# A nanobody against the helices of EscE

The starting design is a 113-residue nanobody whose three binding loops, CDR1 to CDR3, rest on a helical surface of its target, an EscE/YscE/SsaE family type III secretion needle protein co-chaperone from Gammaproteobacteria. All structures and verdicts on binding are computed from models, not measured.

Target sequence: MARTERSFTSEIPDMTDVNDEPWFSTQQQLIDDERGVERDALLQKLADSARSVKRQMDAGVTPGEFARLDKLRLGLEAATDVVASVWRRHHPA

Starting nanobody: QVQLVESGGGLVQPGRSLRLSCAASGYTLDAYRMAWYRQAPGKQRELVASISIFDTTTYADSVKGRFTISRDNGKNTVYLQMNSLKPEDTAVYYCNVYYTDYWGQGTQVTVSS

Computed backbone of the complex, before any changes:
């Protein structure tokens, strides 16, 4: 059983986190991004994903798959807002 | 280069309607959240409405129920339908790619009796 070790090991940094920089690295990229180049690149990737989700939903899927795609749609909208909001917070006009 | 061009502003009487258009070039609007802002003389620019890539909309409290943002991706154009206009809606209205520095040059809306 792996139950007894799960929470303790998740709080300790490991080697994969040193070279994998998920949201925290993305946030630093947005902080350093004075001209909005990284912001635009991230927004474009999110938009490409959103177009794919919309095409799948429009193509007719089972009710269960539609529910999964709708949650992904909401997540993509939230991610877009977070990227843009983080950028604006660190680059006030 | 991104270019946004607003049109449809004018002088109208209170209670009337206007429809603003924002045509984009160099940019496909269906990929981004788009927004309308307005700036009255002596005031800060304020968000009026936004529309997401999934057509989810938001509105400033002062315009809810009167203004409607929409888009036509086939024409690469965003619209702001402004109904029941009031003198306090008088401003230069700007189209914007949300949270960016991509702005149009603005269109004047004047509501006066």
């Amino acid at each position: 059983m792996a139950r007894t070790e799960r929470s303790f090991t998740s709080e300790i940094p490991d080697m994969t986190d040193v070279n994998d920089e998920p949201w925290f690295s993305t946030q630093q990229q947005l902080i350093d991004d004075e001209r909005g180049v990284e912001r635009d690149a991230l927004l474009q990737k999110l938009a490409d994903s959103a177009r794919s989700v919309k095409r799948q939903m429009d193509a007719g899927v089972t009710p269960g798959e539609f529910a999964r795609l709708d949650k992904l749609r909401l997540g993509l909208e939230a991610a877009t807002d977070v990227v843009a909001s983080v950028w604006r917070r660190h680059h006030p006009a | 280069q991104v270019q946004l061009v607003e049109s449809g502003g004018g002088l109208v009487q209170p209670g009337r309607s206007l429809r603003l258009s924002c045509a984009a070039s160099g940019y496909t609007l269906d990929a981004y959240r788009m927004a309308w802002y307005r700036q009255a003389p002596g005031k800060q620019r304020e968000l009026v409405a936004s529309i997401s890539i999934f057509d989810t909309t938001t509105y400033a409290d002062s315009v809810k129920g009167r203004f409607t943002i929409s888009r036509d991706n086939g024409k690469n154009t965003v619209y702001l339908q402004m109904n029941s206009l009031k003198p306090e809606d008088t401003a230069v209205y700007y189209c914007n790619v949300y949270y960016t520095d991509y702005w149009g040059q603005g269109t004047q809306v004047t509501v006066s009796s």

Numbering runs sequentially along each chain, without an antibody scheme. In CDR1, Asp30 and Arg33 form salt bridges with target Arg51 and Asp81, while Tyr32 leans on target Leu43. In CDR2, Ser52 and Thr56 hydrogen-bond to target Glu77, and Phe54 lies against target Ala50, Arg73 and Glu77. CDR3 reaches target Ala84, Ser85 and Arg88 through Tyr99, target Arg39 through Thr100, and target Asp40 through Tyr102.

## CDR1 and CDR2 on the helical face

L29R/R33Y raises predicted affinity and becomes the current lead. Binder Leu29 has no steady partner, whereas Arg29 reaches target Gln44, Asp48 and Arg51, forming a salt bridge with Asp48 despite the nearby positive charge of Arg51. Binder position 33 trades its salt bridge to target Asp81 for packing against Thr80. The pose also shifts, moving binder Tyr32 from target Leu43 onto Ala47, Ala50 and Leu76. Neither mutation can be credited alone.

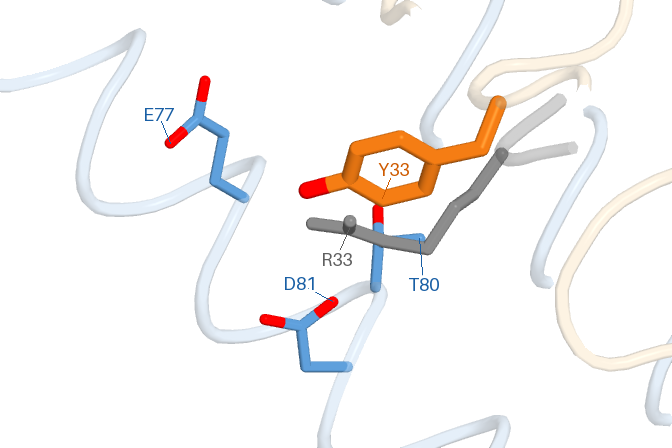
R33Y beside target Glu77, Thr80 and Asp81, with the old side chain gray, the new one orange and target residues blue. Dashes in these pictures mark polar contacts in a single prediction; some don't hold up in repeat predictions, and the text doesn't count them.

Y32F ranks higher than the current lead and is kept. Both rings sit against target Leu46, Ala47, Ala50, Leu76, Glu77 and Thr80, but phenylalanine lacks the hydroxyl that bonds to the Glu77 backbone. Binder Phe54 and Thr56 also gain contacts with that glutamate. In this largely nonpolar pocket, stripping water from a hydroxyl may cost more than its hydrogen bond repays.

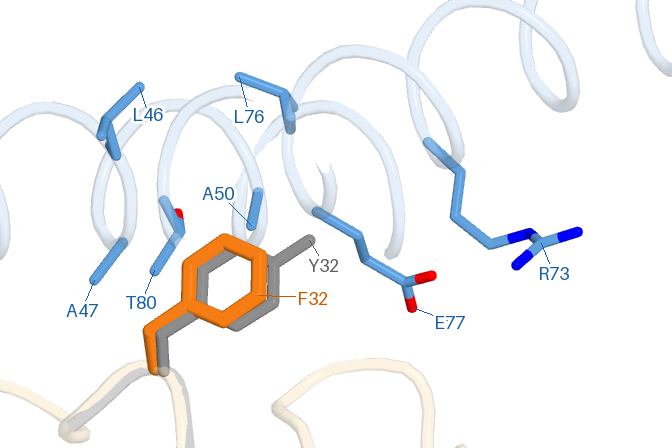
Y32F among target Leu46, Ala47, Ala50, Arg73, Leu76, Glu77 and Thr80.

With F54Y, predicted affinity falls sharply, so the lead is unchanged. Binder Phe54 fits against target Ala50, Val53, Lys54, Arg73 and Glu77; long charged side chains like the last three offer a ring their hydrocarbon stems. The mutant cannot be placed reliably on the target, so poor accommodation of the added hydroxyl is only a guess.

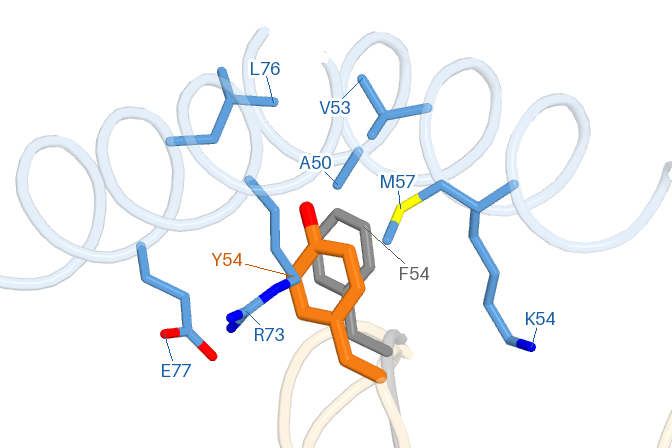
F54Y with target Ala50, Val53, Lys54, Met57, Arg73, Leu76 and Glu77.

R29I ranks far lower and is dropped. The shorter, uncharged isoleucine loses the salt bridge to target Asp48 and finds no lasting contact in its place. Binder Phe32 also parts from target Leu46, Ala50 and Leu76, which suggests that the arginine helps hold CDR1 where the ring can enter its pocket.

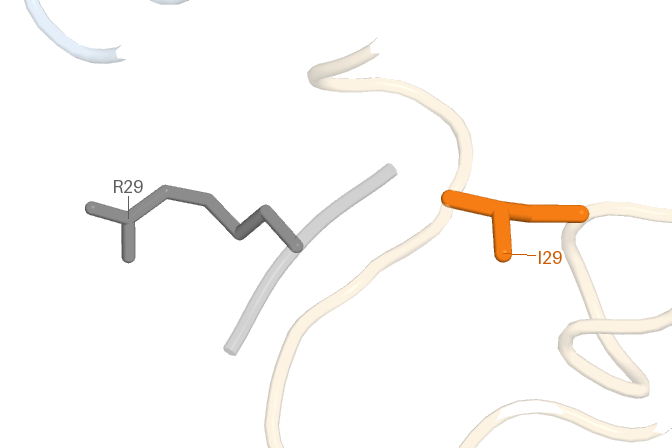
R29I, with the old binder laid onto the new pose and no target residue close enough to draw.

## The rim of the interface and target Glu77

Y98L lifts predicted affinity and joins the lead. Neither side chain at this CDR3 position touches the target consistently. Elsewhere, binder Tyr27 meets target Gln44 and the backbone of binder Tyr99 bonds to target Arg39, while binder Thr100 and Tyr102 lose packing against target Arg39 and Asp40. Leucine may change how the loop settles, but no direct contact explains the gain.

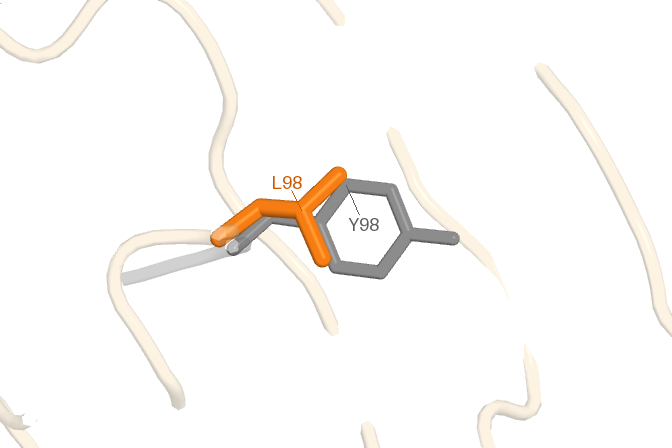
Y98L, with no target residue near enough to draw.

The A31P/D55G mutant ranks higher, and both mutations carry forward. Binder Pro31 only grazes target Ala47, and Gly55 gives up the salt bridge that Asp55 makes with target Lys54. In this model, binder Arg29 regains its bridge to target Asp48 and binder Thr56 bonds to target Arg73, though binder Tyr27 and Asp30 lose packing. Proline restricts a backbone and glycine frees it, so either might favor a better loop shape.

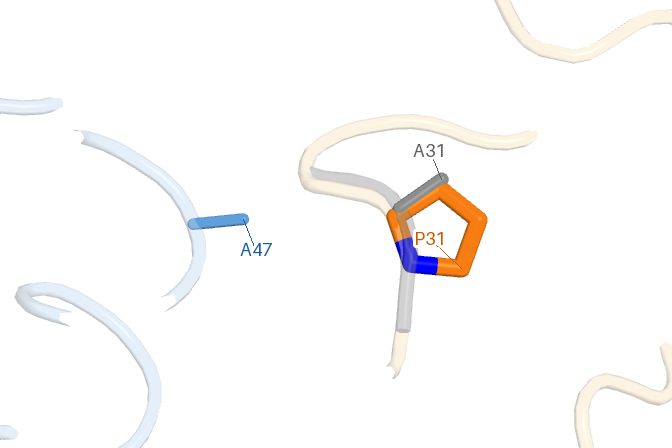
A31P next to target Ala47.

P31E/S52V brings a steep fall in predicted affinity and is set aside. In the lead, binder Pro31 brushes target Ala47 and binder Ser52 hydrogen-bonds to target Glu77. Valine cannot make that bond, and glutamate adds charge and flexibility to CDR1. The mutant has no dependable pose, so the cause remains open.

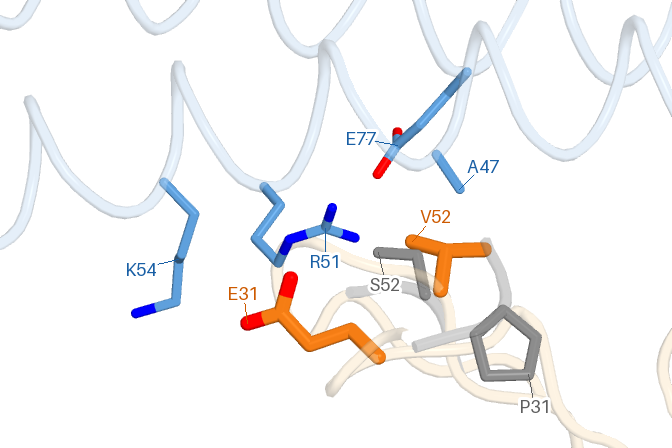
P31E/S52V laid onto the earlier design's pose, with target Ala47, Arg51, Lys54 and Glu77.

Y27F leaves the ranking about level, and the lead keeps its tyrosine. Binder Tyr27 only skims target Gln44, and Phe27 has no steady partner. The hydroxyl at this edge of CDR1 appears to contribute little.

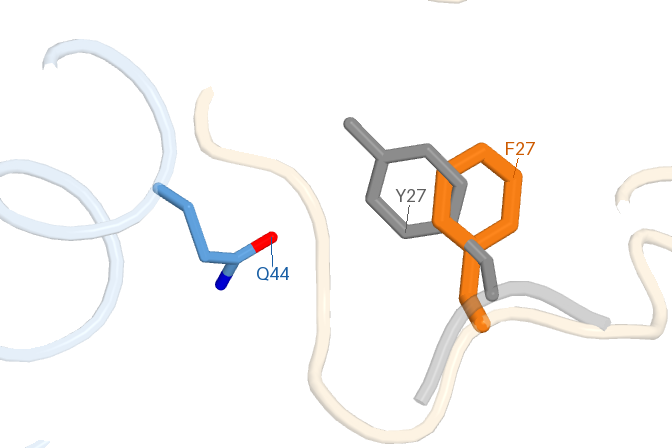
Y27F near target Gln44.

## The pocket around target Ala47 and Leu76

F32N/Y102V ranks far below the current lead and is discarded. Of the pocket that binder Phe32 fills, the small, polar Asn32 reaches only target Ala47, and binder Arg29, Tyr33 and Ile53 lose contacts too. In CDR3, Val102 gives up just a glancing touch on target Asp40. The emptied pocket is the likelier cause, although this pair does not isolate it.

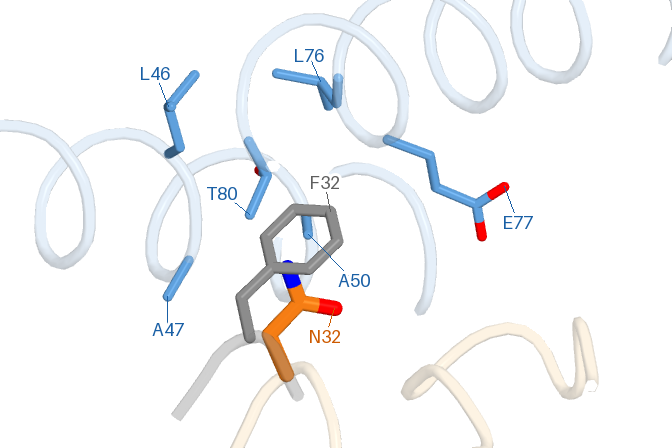
F32N amid target Leu46, Ala47, Ala50, Leu76, Glu77 and Thr80.

For F32H, predicted affinity falls a long way, and phenylalanine stays. Histidine still lies against target Ala47, Ala50, Leu76 and Glu77 and hydrogen-bonds to Thr80, but it misses Leu46. The bonds from binder Tyr33 to target Asp81 and from binder Thr56 to target Arg73 also disappear. A smaller, more polar ring seems a poor match even when it finds a bonding partner.

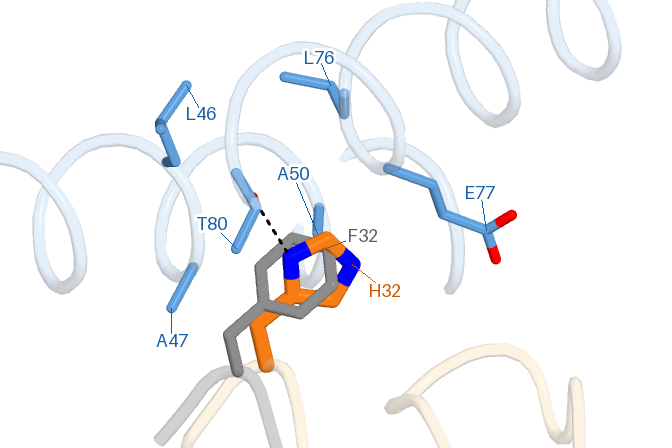
F32H with target Leu46, Ala47, Ala50, Leu76, Glu77 and Thr80.

F32Y/Y33P ranks much lower and is not kept. It restores the hydroxyl at binder position 32 and removes the neighboring tyrosine, which in the lead rests on target Thr80 and bonds to Asp81. Proline could also distort CDR1, but the model offers no trustworthy placement in which to check this.

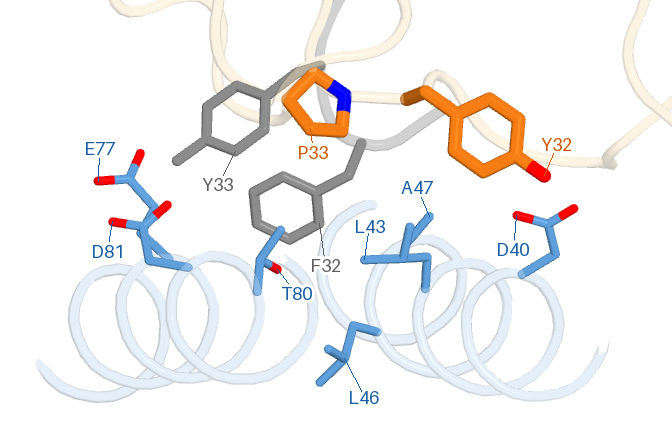
F32Y/Y33P with target Asp40, Leu43, Leu46, Ala47, Glu77, Thr80 and Asp81.

## CDR2 between target Val53 and Glu77

S52K sends predicted affinity down sharply, so serine remains. A lysine beside target Glu77 might be expected to form a salt bridge, yet it merely lies against the glutamate, and the serine's hydrogen bond is gone. Binder Ile53, Phe54 and Thr56 lose contacts with target Ala50, Met57 and Arg73, respectively. The long side chain probably unseats CDR2.

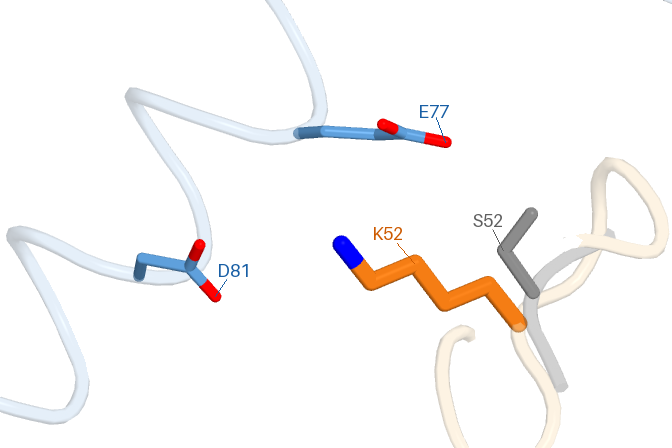
S52K beside target Glu77 and Asp81.

R29K/F54I ranks far lower, leaving the lead as it is. Binder Lys29 preserves the salt bridge to target Asp48 but loses packing against Gln44 and Asp48. Binder Ile54 holds target Ala50, Val53 and Arg73 without the ring's reach to Lys54, Met57 and Glu77. The bridge from binder Asp101 to target Arg39 also breaks. Both replacements cover less of the target, and either could account for the loss.

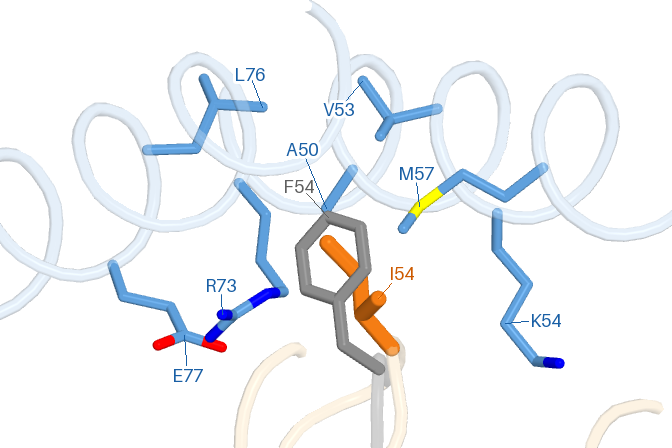
F54I among target Ala50, Val53, Lys54, Met57, Arg73, Leu76 and Glu77.

## CDR3 and CDR1 along target Asp40 to Arg51

With Y102I, predicted affinity is essentially unchanged, and the mutation is not adopted. Binder Tyr102 has only marginal contact with target Asp40, and isoleucine has none that persists. This end of CDR3 apparently bears little of the interface.

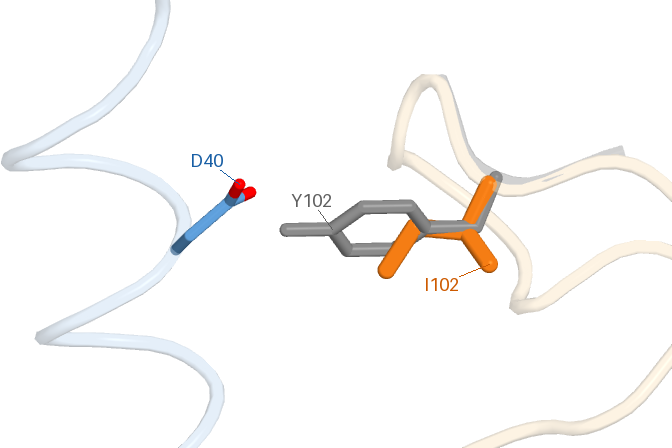
Y102I near target Asp40.

F32V drops far down the ranking and is rejected. Valine is nonpolar but short: it touches target Leu43 and Thr80 and leaves the rest of the phenylalanine's pocket. Binder Arg29 loses its bridge to target Asp48, and binder Ile53 comes off target Ala50. Hydrophobicity alone seems insufficient here without the size and shape of the ring.

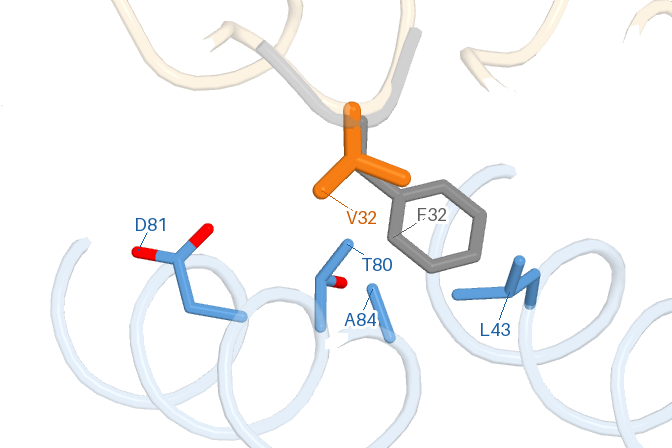
F32V, with the old binder laid onto the new pose, beside target Leu43, Thr80, Asp81 and Ala84.

P31V ranks about even with the current lead, which retains proline. Either residue just brushes target Ala47, and a new bond from the backbone of binder Asp30 to target Gln44 brings no evident benefit. Proline's rigid ring therefore looks dispensable at this position.

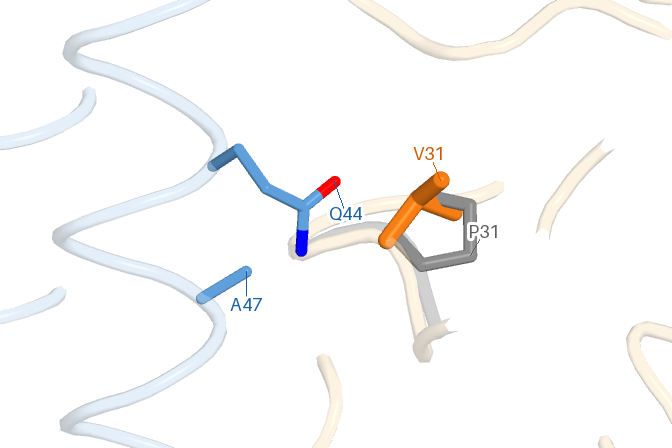
P31V beside target Gln44 and Ala47.

R29V/F32Y lowers predicted affinity greatly and is not carried forward. Binder Val29 touches target Asp48 and Arg51 but cannot form a salt bridge. Binder Tyr32 bonds to the backbone of target Glu77 again while missing Leu46, and CDR2 loses contacts with target Glu77 and Arg73. Earlier single mutants favor arginine at 29 and phenylalanine at 32, so both changes plausibly contribute.

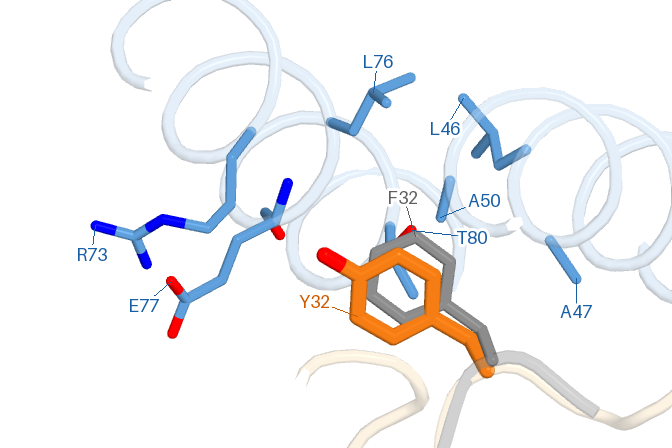
F32Y among target Leu46, Ala47, Ala50, Arg73, Leu76, Glu77 and Thr80.

## The interface as a whole

The best design is L29R/A31P/Y32F/R33Y/D55G/Y98L. It ranks far higher than the starting nanobody, and its interface is predicted with confidence.

Final nanobody: QVQLVESGGGLVQPGRSLRLSCAASGYTRDPFYMAWYRQAPGKQRELVASISIFGTTTYADSVKGRFTISRDNGKNTVYLQMNSLKPEDTAVYYCNVLYTDYWGQGTQVTVSS

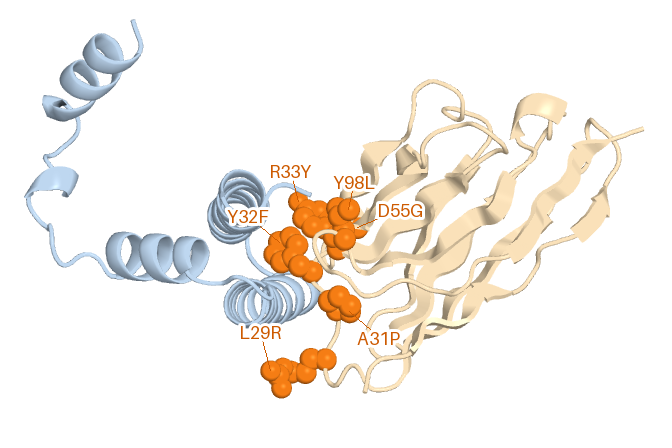
The final complex, with the target pale blue, the binder pale orange and side chains that differ from the start as orange spheres.

The predictions favor a core of two phenylalanines. Binder Phe32 fills the pocket around target Leu46, Ala47, Ala50 and Leu76, and binder Phe54 covers the adjoining patch around target Val53, Met57 and Arg73. Every mutant that makes either residue smaller or more polar ranks lower, though some carry a second change.

Around that core, the favored design pairs polar side chains with the target's charges: binder Arg29 with target Asp48, the small hydroxyl-bearing Ser52 and Thr56 with target Glu77, Tyr33 and Tyr99 with target Asp81, and Asp101 with target Arg39. Of these, only positions 29 and 52 are tested singly. Binder Leu98 is preferred to tyrosine, apparently indirectly, while positions 27, 31 and 102 tolerate the single substitutions tried.

The models argue against branched nonpolar residues at binder position 29, lysine at 52, and any trade of ring packing at 32 for an extra hydrogen bond.